The target is a luciferase-like domain-containing protein from Actinomycetota.

Target sequence: MLAALGPKMLDLAGSRARGAHPYLVTPEHTRQVRERLGAGPLVLPEQTVILTTDADEAHTIGRSWLGGYLGLPNYANNVRRLGFTDEDITSVSDRLFDALIAWGDEEAVGRRVAEHHAAGADHVCIQVLTADQQAFPREQWRRLAAALL

Starting binder sequence: GSKYAASFIDEETKTVFVFDKNGNEVASYYVSEDATPLYDARKGRLYVIYPDGTVEIYDEKDLH

Predicted starting complex, target first:
């Protein structure tokens, strides 16, 4: 990693807008945010990705991580507003997991990114989750960068 | 458009990493612990978003 910017560069070149950076959301949530905010503000959702086509592996990597967030009222209430039941939330059901996490190969991730854009996102920020959450997921980032062209 | 292809955020370090079409890391951006940098390679823009919903916008040409 190389630091490319200092504060002087940012002070010289910026402009300002309003925006939202939603986390642990679906393309439907993106659509609702765009509708609520109107055309002007930036909608910049983050999409969590797990790069494997093995469903058991994806769920093993992500269910406990996602369950931790769903134990927090803000995240639980948000998915409840999106139509998920208390059972979905408590169990971290496959239906809820698959709605919040984009897992699969690079094409599956690309499809989810496109869904957010179609729903009104200005930019989709990818976060990669792996089995070793303390390691930089550099290989996965490289694969996604090469494919998302 | 941008000469870069994709970017990814590391939320723990508040650092966004930018990659070219071959998957090589070519840049990274950090501002502060309370600001999230997001790089839109398709539009050639860096967004810096703050907790209050303010977004600073920088064009790639100004970042060198």
């Amino acid at each position: 990693m190389l630091a490319a910017l200092g504060p002087k560069m940012l002070d010289l070149a910026g402009s300002r807008a309003r925006g939202a950076h939603p986390y642990l959301v679906t393309p439907e949530h993106t659509r609702q945010v765009r509708e609520r905010l109107g055309a002007g503000p930036l909608v910049l959702p983050e999409q969590t990705v797990i790069l494997t086509t093995d469903a058991d592996e994806a769920h093993t990597i992500g269910r406990s991580w996602l369950g931790g967030y769903l134990g927090l009222p803000n995240y639980a209430n948000n998915v409840r507003r999106l139509g998920f039941t208390d059972e979905d939330i408590t169990s971290v059901s496959d239906r809820l997991f698959d709605a919040l996490i984009a897992w699969g190969d690079e094409e599956a991730v690309g499809r989810r990114v496109a869904e957010h854009h179609a729903a009104g996102a200005d930019h989709v920020c990818i976060q990669v989750l792996t089995a070793d959450q303390q390691a930089f997921p550099r290989e996965q980032w490289r694969r996604l960068a090469a494919a998302l062209l | 458009g941008s000469k870069y292809a994709a970017s990814f955020i590391d939320e723990e370090t508040k650092t966004v990493f930018v990659f070219d079409k071959n998957g090589n890391e070519v840049a990274s951006y950090y501002v502060s612990e309370d600001a999230t940098p997001l790089y839109d390679a398709r539009k050639g823009r860096l967004y810096v978003i703050y907790p209050d919903g303010t977004v600073e916008i920088y064009d790639e040409k100004d970042l060198h």

All structures and binding changes described here are computational predictions, not observations.

The first candidate carries the binder swaps A5->S and Y30->T. A5 rests against target L149, and Y30 grazes target L5. Once these swaps are made, the predicted interaction is weakened, and the starting design remains the template. The binder shifts position, leaving S5 with only glancing contacts and T30 with no lasting ones. Either swap could be responsible.

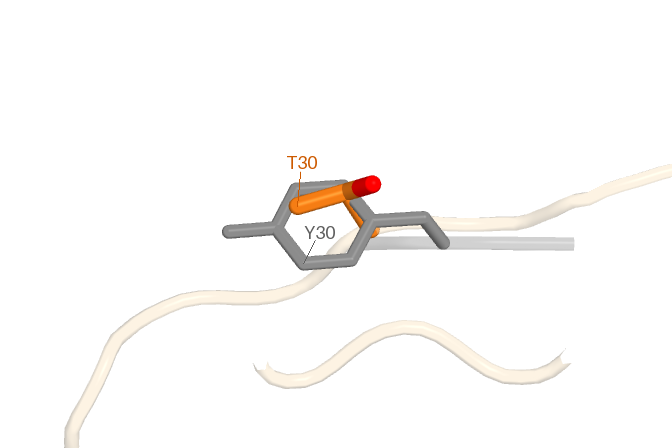
Y30->T, with the old side chain gray and the new one orange; target residues, blue in these close-ups, are too distant to appear. The close-ups each come from a single predicted structure, whose polar contacts are dashed; some don't hold up in repeat predictions, and the text doesn't count them.

The next candidate combines T36->Y and E56->W. T36 brushes target H21, while E56 lies against target R16 and forms a salt bridge with it. The computed verdict is strongly detrimental. No reliable bound arrangement emerges, so new contacts cannot be assigned. Two bulky rings may be hard to accommodate.

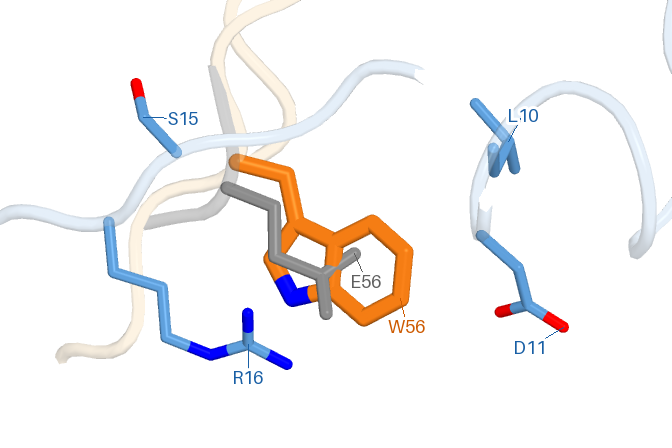
E56->W near target L10, D11, S15 and R16, with the variant overlaid on the template's pose.

K21->S changes a loop residue touching target L149, and T54->I changes a strand residue hydrogen-bonded to target R18. In this variant, predicted recognition of the target improves, and it becomes the template. S21 only skims the target, while I54 lies against R18, plausibly using the hydrocarbon part of the arginine. Elsewhere, binder Y4 gains contacts with target V113 and A114 and a backbone hydrogen bond to L148, so the benefit may be partly indirect.

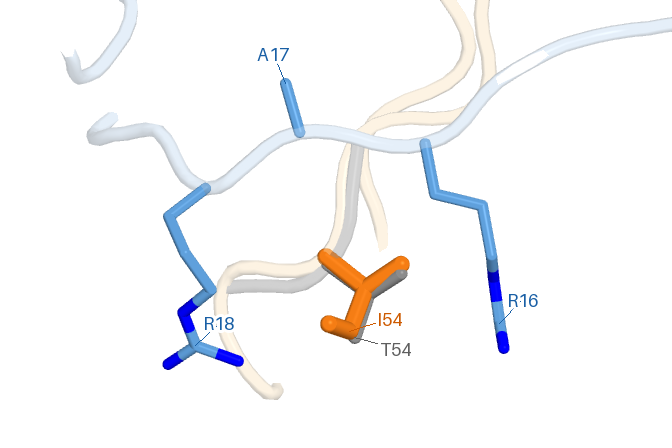
T54->I beside target R16, A17 and R18.

A5->S, A6->V and G44->K come next. In the current template, A5 touches target H123 and bonds through its backbone to H117 and V124. A6 grazes target I126 and nearby residues, and G44 has no stable partner. With these swaps, the predicted interaction is strengthened, and all three are carried forward. S5 adds hydrogen bonds to target H123 and the D122 backbone, V6 nestles against target V113 and I126, and K44 stays off the interface. Added polar bonding and fuller hydrophobic packing could both contribute.

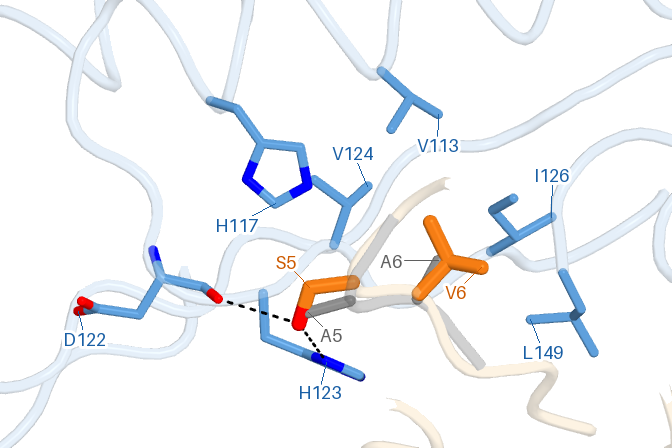
A5->S and A6->V among target V113, H117, D122, H123, V124 and I126.

Another candidate makes S7->F, F8->Y and F17->V. S7 hydrogen-bonds to target H123 and pairs its backbone with V124 and I126. F8 sits among target I126, W141, L144, A145 and L149, and F17 meets target F136 and W141. The modelled effect is severely harmful, with no dependable pose. Crowding at position 7, a hydroxyl in the greasy site at 8 and lost aromatic surface at 17 are all possible causes.

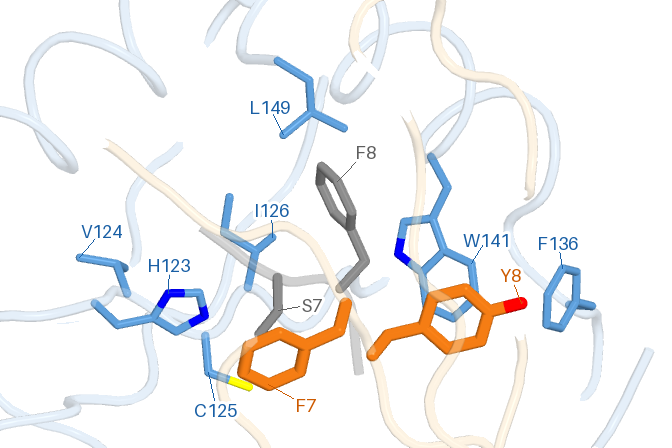
F8->Y and S7->F near target H123, I126 and W141, with the variant overlaid on the template's pose.

S5->G, F8->L and F17->Y alter the serine bonded to target D122 and H123 and the two phenylalanines touching target W141. Predicted recognition is poorer than in the template. L8 and Y17 keep their predecessors' partners, but G5 loses the bonds to D122 and H123, and binder K3 and Y4 lose their backbone bonds to target L148. A flexible glycine may loosen this segment, though the smaller leucine could also fill its site less well.

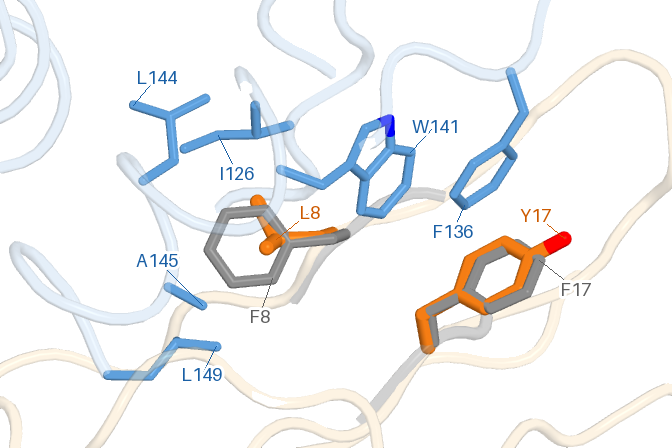
F8->L and F17->Y against target I126, F136, W141 and L144.

The following swaps are S28->Y, Y39->L and I49->L. S28 hydrogen-bonds to the backbone of target M1, L2 and A3, Y39 grazes target H123, and I49 touches target H21 and L44. Once they are made, the computed interaction is undermined. Y28 retains only contact with L2, L39 still just brushes H123, and L49 loses L44. The missing bonds and thinner packing may outweigh the new contacts that form elsewhere around target D122 and H123.

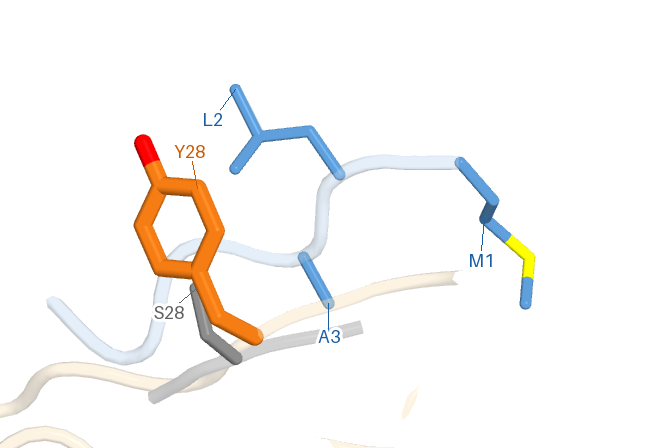
S28->Y beside target M1, L2 and A3.

V26->K, A27->S and Y30->S are tried together. V26 has no persistent target contact, A27 skims target M1, and Y30 makes backbone bonds to target A3 and L5. The predicted effect is negligible, and the template stands. None of the new residues holds on to the target, and binder S28 loses contacts too. The target's N-terminal loop may offer little anchorage, or new contacts from binder V6 and I49 may compensate.

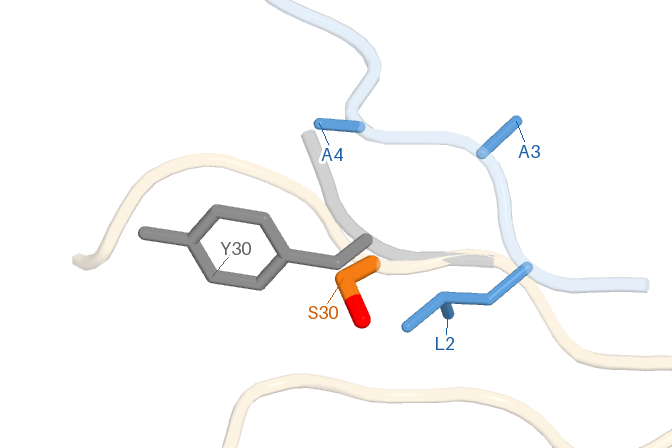
Y30->S near target L2, A3 and A4.

E12->K and A27->D reverse one charge and add another. E12 has no regular partner on the target, and A27 only brushes target M1. Modelled recognition is about equal to the template's, so neither swap is kept. K12 gains a hydrogen bond to the backbone of target Q133, while D27 makes no lasting contact. A bond at the rim probably earns little, because water can satisfy the same groups.

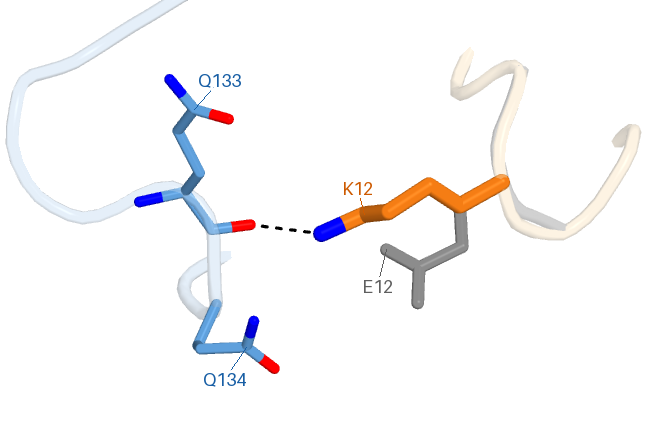
E12->K near target Q133 and Q134.

The next candidate introduces S2->I, G23->Y and D40->L. S2 touches target L149, G23 grazes target R142, A145 and A146, and D40 lies against target H123. With these swaps, the predicted interaction is greatly weakened. I2 meets target V113, Y23 reaches target F136 and R138, and L40 stays against H123. However, binder K3 loses its backbone bond to target L148, and S5 its bond to D122. The new hydrophobic contacts may come at the cost of the fit of the binder's N-terminal segment.

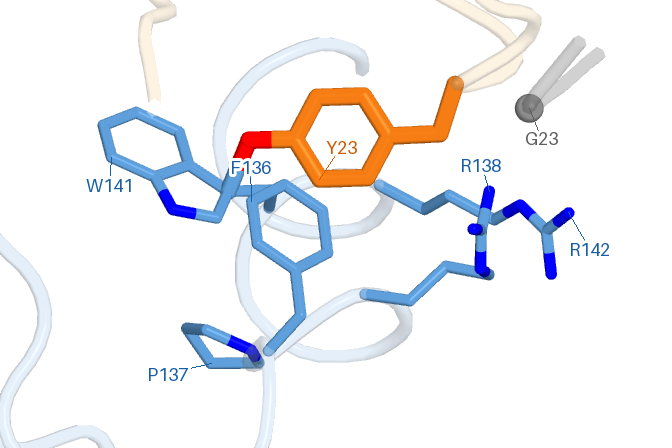
G23->Y near target F136, R138, W141 and R142, with the old binder overlaid on the new pose.

K3->D changes a residue whose backbone bonds to target L148, and F19->K replaces a ring resting on target W141 and A145. The computed verdict is highly unfavorable, and no trustworthy pose is found. Lysine would bring a positive charge to a hydrophobic patch flanked by target R138 and R142, a likely mismatch, although the charge reversal at position 3 may share the blame.

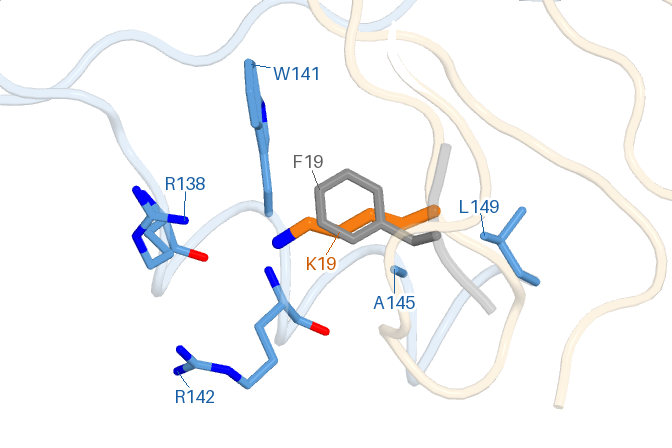
F19->K near target R138, W141, R142 and A145, with the variant overlaid on the template's pose.

S5->N and F17->Y revisit the serine bonded to target H117, D122, H123 and V124 and the ring on target F136 and W141. Predicted recognition improves over the template, and this candidate takes its place. N5 still bonds to all four partners and also lies against H123, while Y17 keeps both aromatic neighbors. The longer amide may fit the polar site more snugly. F17->Y appeared earlier in a weaker candidate, but its own contribution is never isolated.

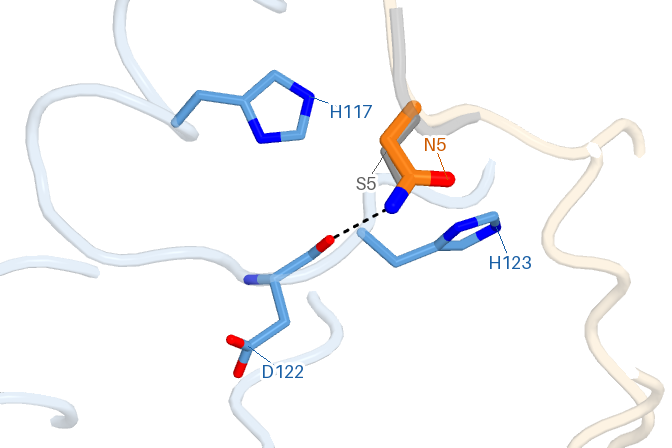
S5->N beside target H117, D122 and H123.

N5->S is then paired with Y30->T. N5 both bonds to and rests on target H123, while Y30 now only skims target M1, L2 and A3. Once these swaps are made, the modelled interaction is weakened. S5 keeps the hydrogen bonds but loses the packing, and T30 gains a backbone bond to target A4. This fits a preference for asparagine, though Y30->T also belonged to the unfavorable first candidate and may carry its own cost.

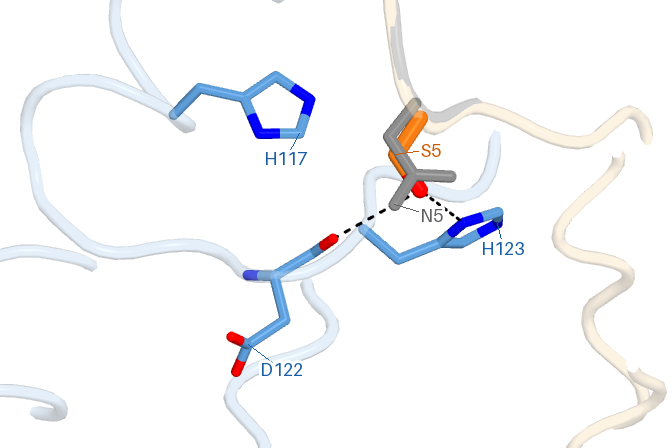
N5->S beside target H117, D122 and H123.

L38->I alters a residue touching target L44 and C125, and Y50->V shortens one that grazes target P7. The predicted effect is inconsequential, and the template is retained. I38 keeps both partners and adds target H21 and H123, V50 loses touch with the target, and binder D52 and I54 lose their contacts with target R18. Gains and losses may cancel, and position 38 appears to accept either aliphatic shape.

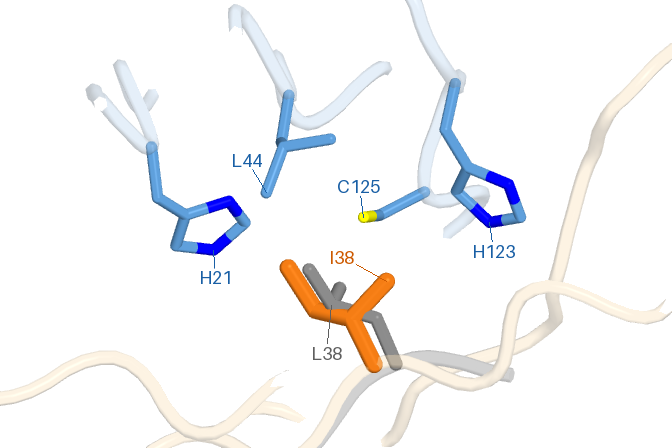
L38->I among target H21, L44, H123 and C125.

N5->Y and S7->R enlarge two residues that hydrogen-bond to target H123 and pair with the V124 backbone. Predicted recognition is far poorer than in the template. The binder moves, both new residues merely brush target W141, and their hydrogen bonds are gone. Binder K3 and Y4 also lose contacts. The long side chains probably cannot fit where the two backbones run so close together.

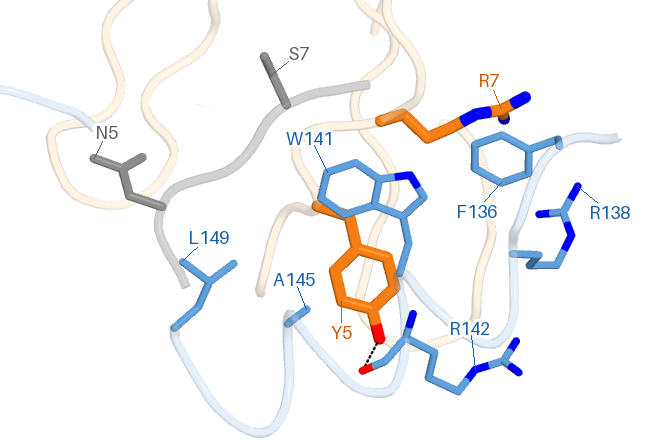
S7->R and N5->Y near target F136, W141 and L149, with the old binder overlaid on the new pose.

E25->H and E56->I remove two glutamates. E25 forms a salt bridge with target R138, and E56 forms one with target R16 while sitting near the like-charged target D11. With both swaps, the computed interaction is essentially preserved, and the template is unchanged. H25 has no steady partner, while I56 lies against target G14 and R16. New packing and relief from repulsion may offset the lost bridges. Losing the R16 bridge is therefore unlikely, by itself, to explain the earlier result with E56->W.

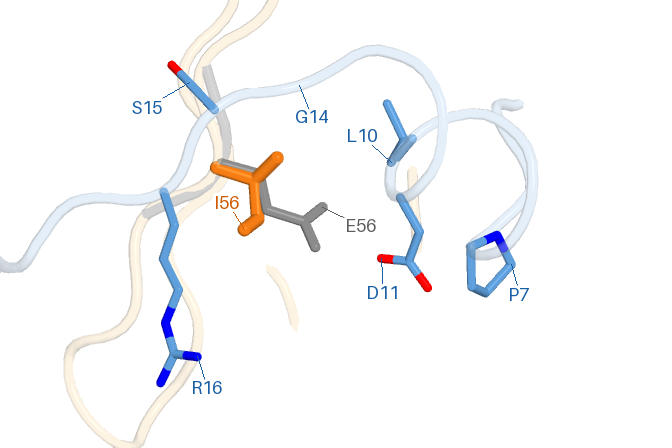
E56->I near target D11, G14, S15 and R16.

The best design overall is the template established by S5->N and F17->Y. It differs from the start by A5->N, A6->V, F17->Y, K21->S, G44->K and T54->I, and it is predicted to bind far better, with a confidently modelled interface.

Final binder sequence: GSKYNVSFIDEETKTVYVFDSNGNEVASYYVSEDATPLYDARKKRLYVIYPDGIVEIYDEKDLH

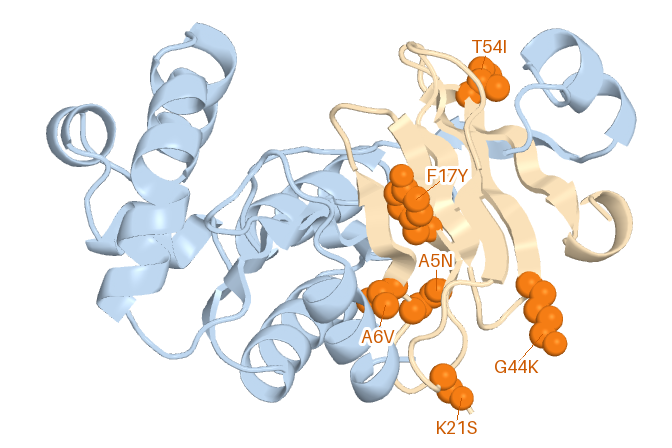
The whole final complex, with the target pale blue, the binder pale orange and the side chains that differ from the start as orange spheres.

The predictions favor a binder that pairs its backbone with two stretches of this target. Binder positions 5, 7 and 9 bond to target V124 and I126, supported by bonds from positions 3 and 4 to target L148. Binder positions 53, 55 and 57 bond to target G19, A17 and S15.

Among the side chains, they favor compact polar residues near target H123, with asparagine at binder position 5 and serine at 7. Valine at 6 suits target V113 and I126, and aromatic rings at 8, 17 and 19 cover the hydrophobic surface around target W141. Branched aliphatic residues fit at 38 and 49, near target L44 and H21, and at 54 against target R18. These preferences are inferred from swaps made in groups.

The predictions argue against bulk at binder positions 5 and 7, a positive charge at 19, and added hydrophobic surface that disturbs backbone pairing. Peripheral salt bridges and extra hydrogen bonds at the rim appear to matter less than keeping the paired strands and their hydrophobic neighbors in place.